The target, a bacterial DUF4440 domain-containing protein: MFQPEVRQDAEAVAGLLAEGFVEFGSSGRVYDREATIEALRDEPLMQRSLTQFKTLVLAPGVVLVTYHARRQRLDGRQGPLEGSLRSSIWKLMDGRWQMIFHQGTVARDG

The starting minibinder, 83 residues long: MKKLIKEMKKELEELASKSPKIRITFFDNGEYEITFFKGASEFEQAMLAFAVLALENGDLSEKLLKDVYEAAKKTIKKISKKN

Co-folded model of the target and the binder:
Amino acid sequence: MFQPEVRQDAEAVAGLLAEGFVEFGSSGRVYDREATIEALRDEPLMQRSLTQFKTLVLAPGVVLVTYHARRQRLDGRQGPLEGSLRSSIWKLMDGRWQMIFHQGTVARDG
Amino acid sequence: MKKLIKEMKKELEELASKSPKIRITFFDNGEYEITFFKGASEFEQAMLAFAVLALENGDLSEKLLKDVYEAAKKTIKKISKKN
Repeated sequence: MFQPEVRQDAEAVAGLLAEGFVEFGSSGRVYDREATIEALRDEPLMQRSLTQFKTLVLAPGVVLVTYHARRQRLDGRQGPLEGSLRSSIWKLMDGRWQMIFHQGTVARDG
Repeated sequence: MKKLIKEMKKELEELASKSPKIRITFFDNGEYEITFFKGASEFEQAMLAFAVLALENGDLSEKLLKDVYEAAKKTIKKISKKN
């Protein structure tokens, strides 16, 4: 299988980022749309589990999404692990949902 | 519409299960979990989080629901193809 499908999938995913997109990463780094697209090629080294999803409709066509992202152990049991609290704001524009903002905050597990 | 959403959720679970890189589990209490074992950027994680959560929202039109479902499938496939 040649890479055309992979390129189309990456371009389709990148199309979900709004032109003015900004991310405040949990490390304190700021990403714009172009930096985020470039980062799509990176593979995180650690496993992540996303849980505790919530939505809040802020306005017609504007949704805040929040969730927890935690390191997942291979045995499936939880322990004291570093994680982050995540938020995204999605906006419906031209019949398509696009992410306009994302932020991660380091969460301490007691 | 409930039947369609239920089938979409089941299909996403099954599609993810074919890959060692991602797992999606929908629980009986309406909660769900997405686990990335390898190969997902923070944006891909956030996008799939939105897509799966939108399937639980009863306010989507059928067109938007299908668009969200297709975006979720594409994201799962992209993650599954990474080295």

The binder's second strand pairs with the backbone of target R48 and L50. Its second helix lies across a largely hydrophobic surface that includes target F53, V65, Y67, W90, W97 and M99, and its third helix reaches target D9 and L92. All structures and binding effects here are computed estimates that await experimental confirmation.

Each variant is compared with the parent, the best design so far. Residues belong to the binder unless marked as the target's.

## Variant 1

Problem: Y32 rests against target F53, and F43 against target V13, L16, L17 and M99. Rate Y32→A with F43→P: helps, hurts, or neutral?

Solution: Helps greatly, by prediction, and both substitutions carry forward. A32 still meets target F53, while P43 touches target T36 and L40. Proline may suit the start of the helix, but neither substitution can be credited alone.

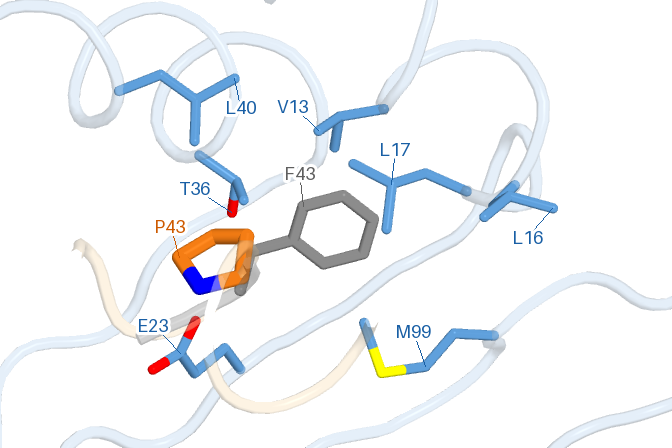
F43→P near target V13, L16, T36 and L40, with the old side chain gray, the new one orange and target residues blue. Dashes in these pictures mark polar contacts in a single prediction; the text follows the consensus of the predictions, so the two can differ.

## Variant 2

Problem: A49 sits against target F53 and Y67. True or false: A49→S would cost the binder some binding.

Solution: True, much predicted binding is lost. Serine keeps the same neighbours, so the likely cost is burying a polar hydroxyl between aromatic rings.

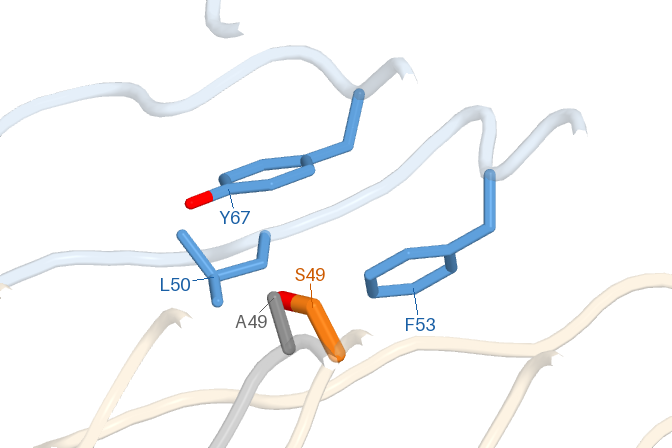
A49→S beside target L50, F53 and Y67.

## Variant 3

Problem: K82, near the binder's end, grazes target E43. Is K82→I predicted to improve on the parent?

Solution: No, they are roughly equal, and the parent stays. Isoleucine finds no lasting contact, suggesting that this position contributes little.

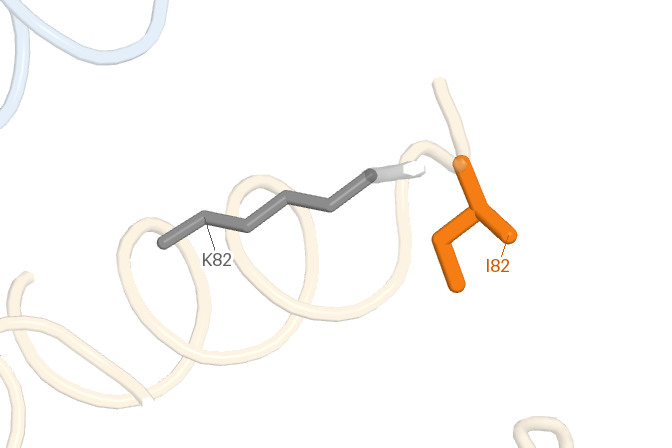
K82→I, with the old binder overlaid on the new pose and no target residue close enough to draw.

## Variant 4

Problem: F36 touches target L50 and shares a backbone hydrogen bond with target R48. What's the verdict on F36→S?

Solution: Unfavourable, with weaker predicted binding. The backbone bond survives, but serine no longer covers target L50. Strand pairing apparently benefits from a hydrophobic side chain alongside it.

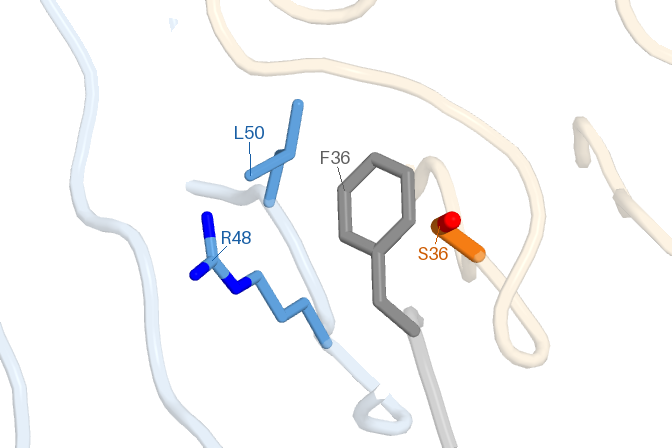
F36→S beside target R48 and L50.

## Variant 5

Problem: K38, in a loop, has no stable target contact, while V52 leans on target F53. Do K38→E and V52→E together help, hurt, or change nothing?

Solution: They hurt predicted binding badly. E38 skims target L45, M46 and L74, and E52 stays against target F53. A charge beside that ring may be costly, though either substitution could be responsible.

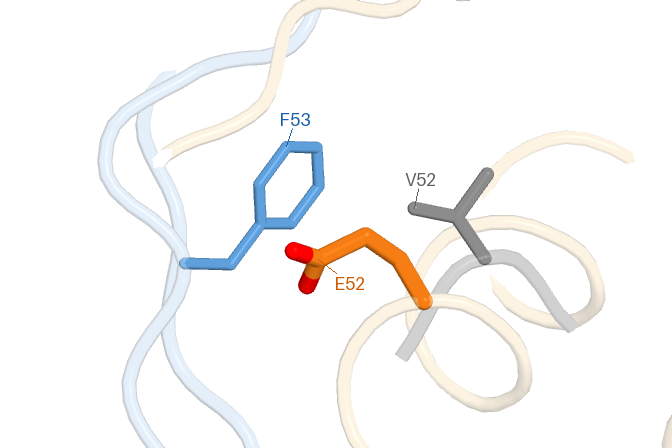
V52→E beside target F53.

## Variant 6

Problem: F50 nestles among target V65, W90 and W97, and K74 touches target A12. True or false: F50→H with K74→S would weaken binding.

Solution: True, the predicted loss is large, and the binder cannot be placed reliably. Polar histidine probably suits this hydrophobic pocket poorly, although K74→S may contribute.

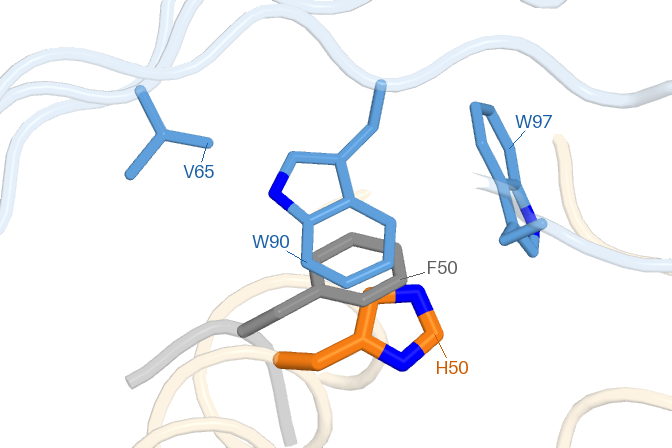
F50→H among target V65, W90 and W97.

## Variant 7

Problem: D67, on the third helix, only just reaches target R96. Is D67→L expected to be an improvement?

Solution: Yes, a predicted improvement, and this becomes the parent. L67 brushes target L92, G95 and W97. The L64 backbone gains a hydrogen bond to target W97, and E42 meets target H102. Leucine plausibly fits its nonpolar surroundings better than a carboxylate does.

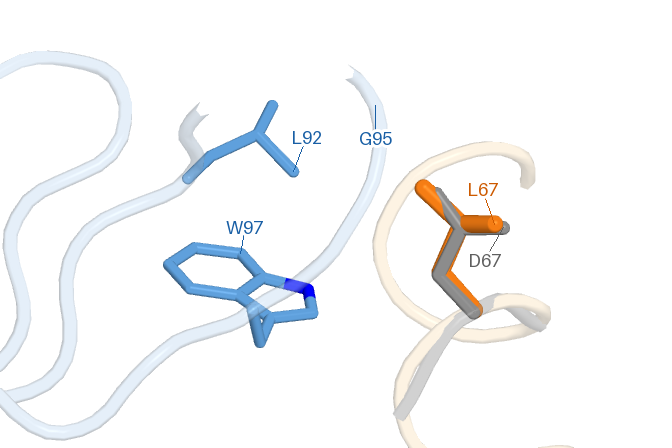
D67→L near target L92, G95 and W97, with the old binder overlaid on the new pose.

## Variant 8

Problem: A46, on the second helix, touches target M99. What's the verdict on A46→Y?

Solution: Very unfavourable, with much weaker computed binding. Tyrosine hydrogen-bonds to target E23 and H102, but E42 loses its salt bridge to target R86 and lies near the like-charged target E23. The large ring seems to disrupt more than its new bonds repay.

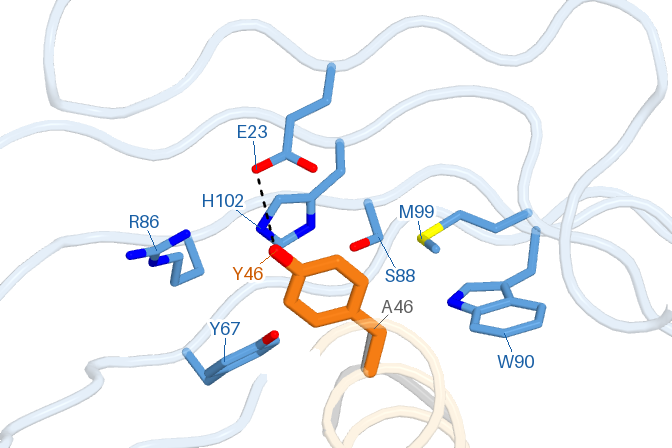
A46→Y among target E23, R86, M99 and H102.

## Variant 9

Problem: L67 lightly contacts target L92, G95 and W97. Rate L67→G: helps, hurts, or neutral?

Solution: Hurts severely, by prediction. Glycine holds no target contact, and the hydrogen bond from L64 to target W97 disappears. Leucine may help seat the third helix, which flexible glycine could also destabilize.

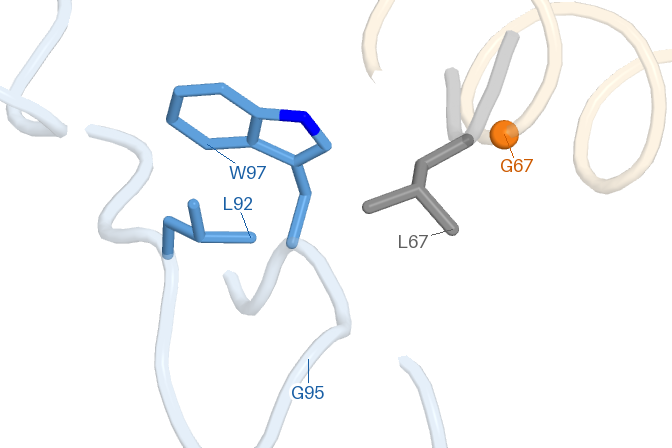
L67→G near target L92, G95 and W97.

## Variant 10

Problem: F50 occupies the pocket lined by target V63, V65, W90 and W97. True or false: F50→I would sacrifice some binding.

Solution: True, predicted binding falls sharply, and no dependable bound arrangement emerges. Hydrophobicity alone appears insufficient, since a short side chain branching near the backbone cannot reproduce a flat ring.

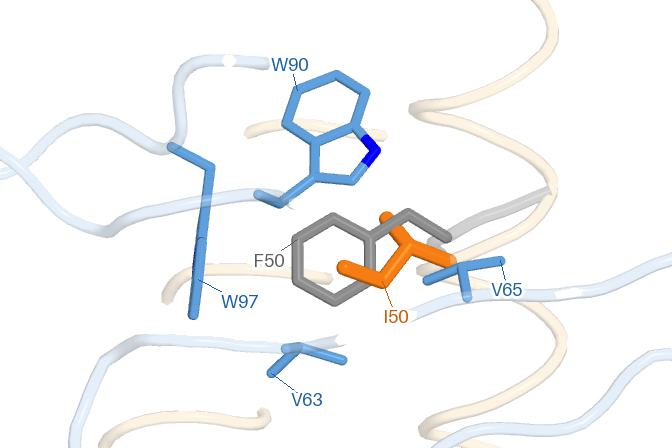
F50→I among target V63, V65, W90 and W97.

## Variant 11

Problem: With F50 in that same pocket, is F50→L predicted to improve on the parent?

Solution: No, a step backward, though a smaller one than with isoleucine. Leucine retains target V65, W90 and W97 but misses target V63, so it probably fills the pocket incompletely.

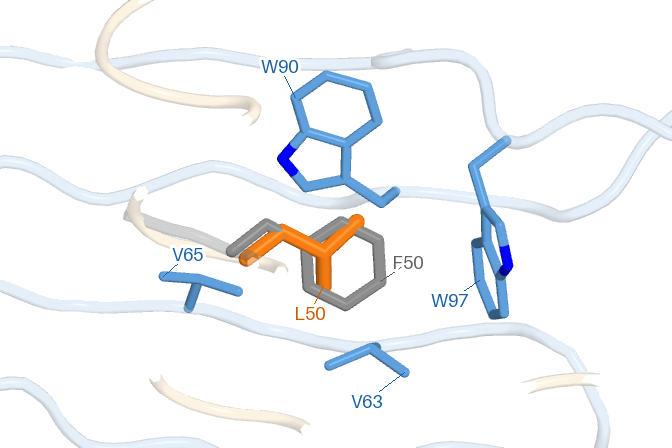
F50→L among target V63, V65, W90 and W97.

## Variant 12

Problem: A32 touches target F53, and A49 touches target F53 and Y67. What's the verdict on A32→K with A49→L?

Solution: Strongly unfavourable for predicted binding, with the binder's position left uncertain. Leucine may overfill the space beside the rings, but its effect cannot be separated from the lysine's.

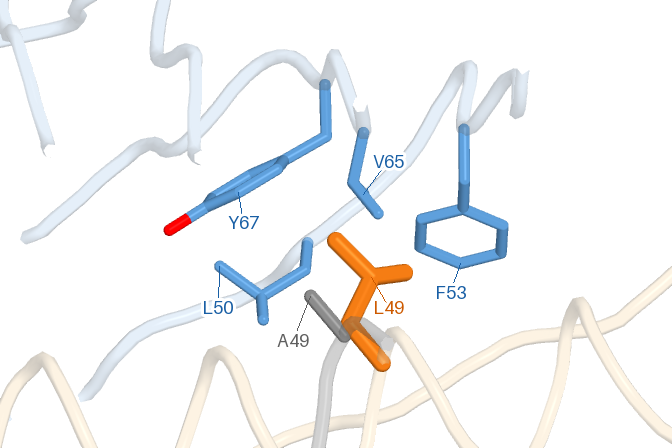
A49→L among target L50, F53, V65 and Y67.

## Variant 13

Problem: The F50 ring contacts target V63, V65, W90 and W97. Does F50→Y help, hurt, or make no difference?

Solution: It hurts modelled binding greatly. Tyrosine keeps the same pocket partners, so those contacts do not explain the loss. Its hydroxyl may be buried without a hydrogen bond to compensate.

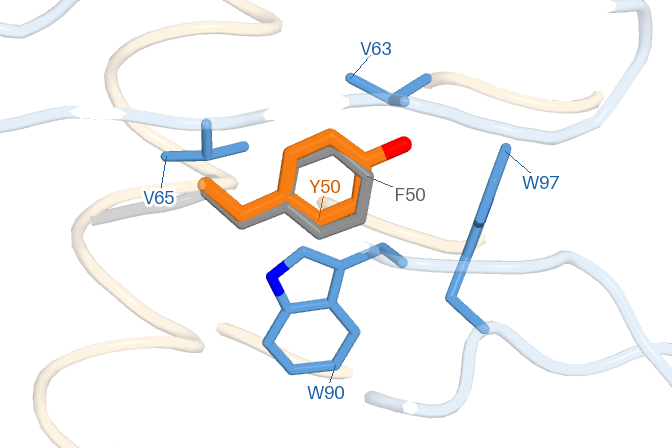
F50→Y among target V63, V65, W90 and W97.

## Variant 14

Problem: K78, on the third helix, makes glancing contact with target Q8 and A12. True or false: K78→Q would cost some binding.

Solution: False; it gains predicted binding and carries forward. Glutamine hydrogen-bonds to target D9 and settles against target A12. Its shorter, neutral side chain may fit this target helix more closely.

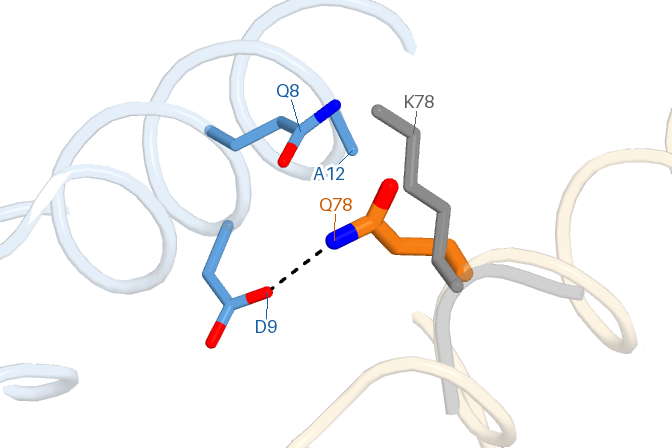
K78→Q beside target Q8, D9 and A12.

## Variant 15

Problem: The A46 methyl group meets target M99. Is A46→L expected to better the parent?

Solution: No, it is predicted to be a long step backward. Leucine adds contacts with target Y67 and H102, while P43 loses touch with target M99. As with tyrosine, extra bulk probably keeps the helix from seating closely.

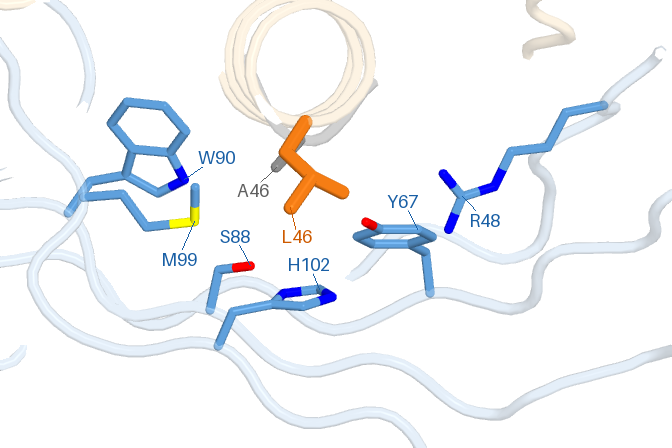
A46→L among target Y67, W90, M99 and H102.

## Variant 16

Problem: A49 faces target F53 and Y67, and F50 faces target V63, V65, W90 and W97. What's the verdict on A49→I with F50→L?

Solution: Unfavourable, with far weaker predicted binding and no trustworthy placement. F50→L alone is a milder setback in an earlier parent, which suggests that crowding at position 49 adds to the damage.

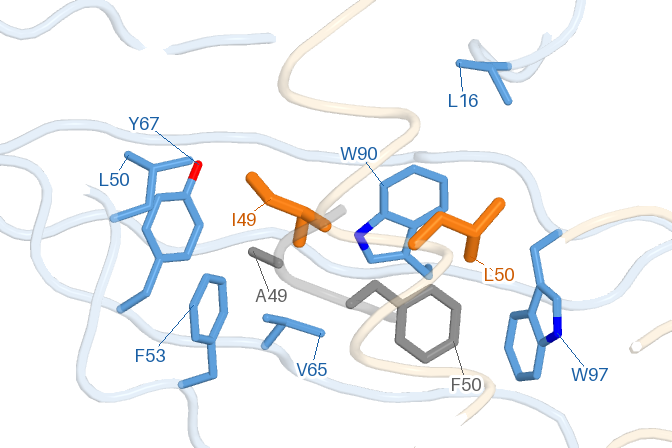
A49→I and F50→L among target F53, V65, Y67, W90 and W97.

## Variant 17

Problem: L53, late in the second helix, lies against target F53, K54, T55 and V65. Rate L53→G: helps, hurts, or neutral?

Solution: Helps, by prediction, and the substitution is kept. Glycine only grazes target F53 and T55, but N57 gains hydrogen bonds to the backbone and side chain of target T55. Removing bulk may let the following loop approach that strand.

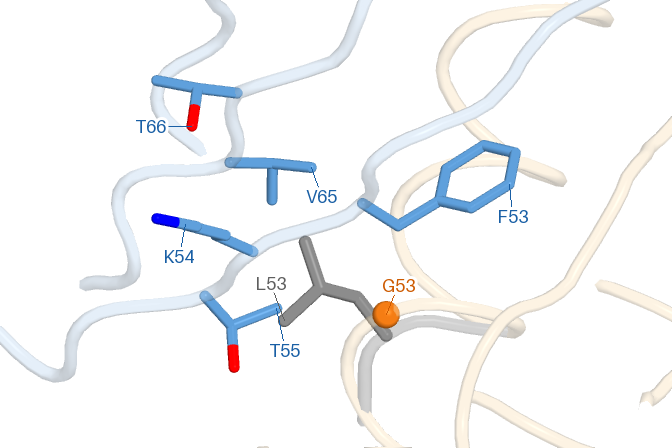
L53→G beside target F53, K54, T55 and V65.

## What the target wants

The best design combines Y32→A, F43→P, L53→G, D67→L and K78→Q, and is predicted to bind far better than the start: MKKLIKEMKKELEELASKSPKIRITFFDNGEAEITFFKGASEPEQAMLAFAVGALENGDLSEKLLKLVYEAAKKTIKQISKKN

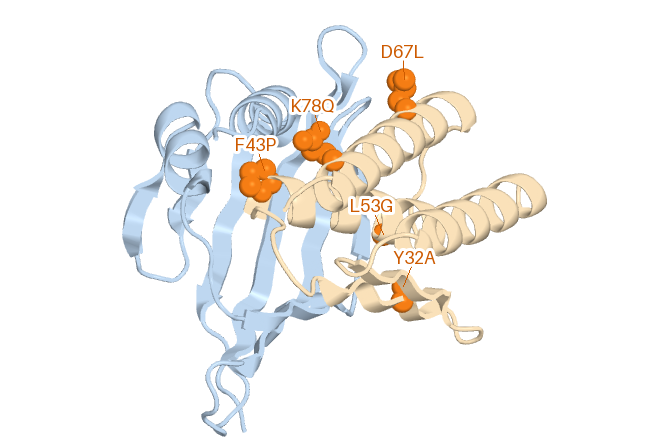
The final complex, with the target pale blue, the binder pale orange and side chains that differ from the start as orange spheres.

The predictions favour phenylalanine at binder position 50, in the pocket of target V63, V65, W90 and W97, and small alanines at 46 and 49. Alongside, I34 and F36 pair with the target's strand and cover target L50, while E42 forms salt bridges with target R48 and R86.

Around this core, they favour A32 and P43 as a pair, glycine at 53 with N57 bonding to target T55, leucine at 67, and glutamine at 78 to reach target D9. They disfavour bulk at 46, serine and probably larger residues at 49, aliphatic or more polar replacements at 50, and removal of the hydrophobic side chains at 36 and 67.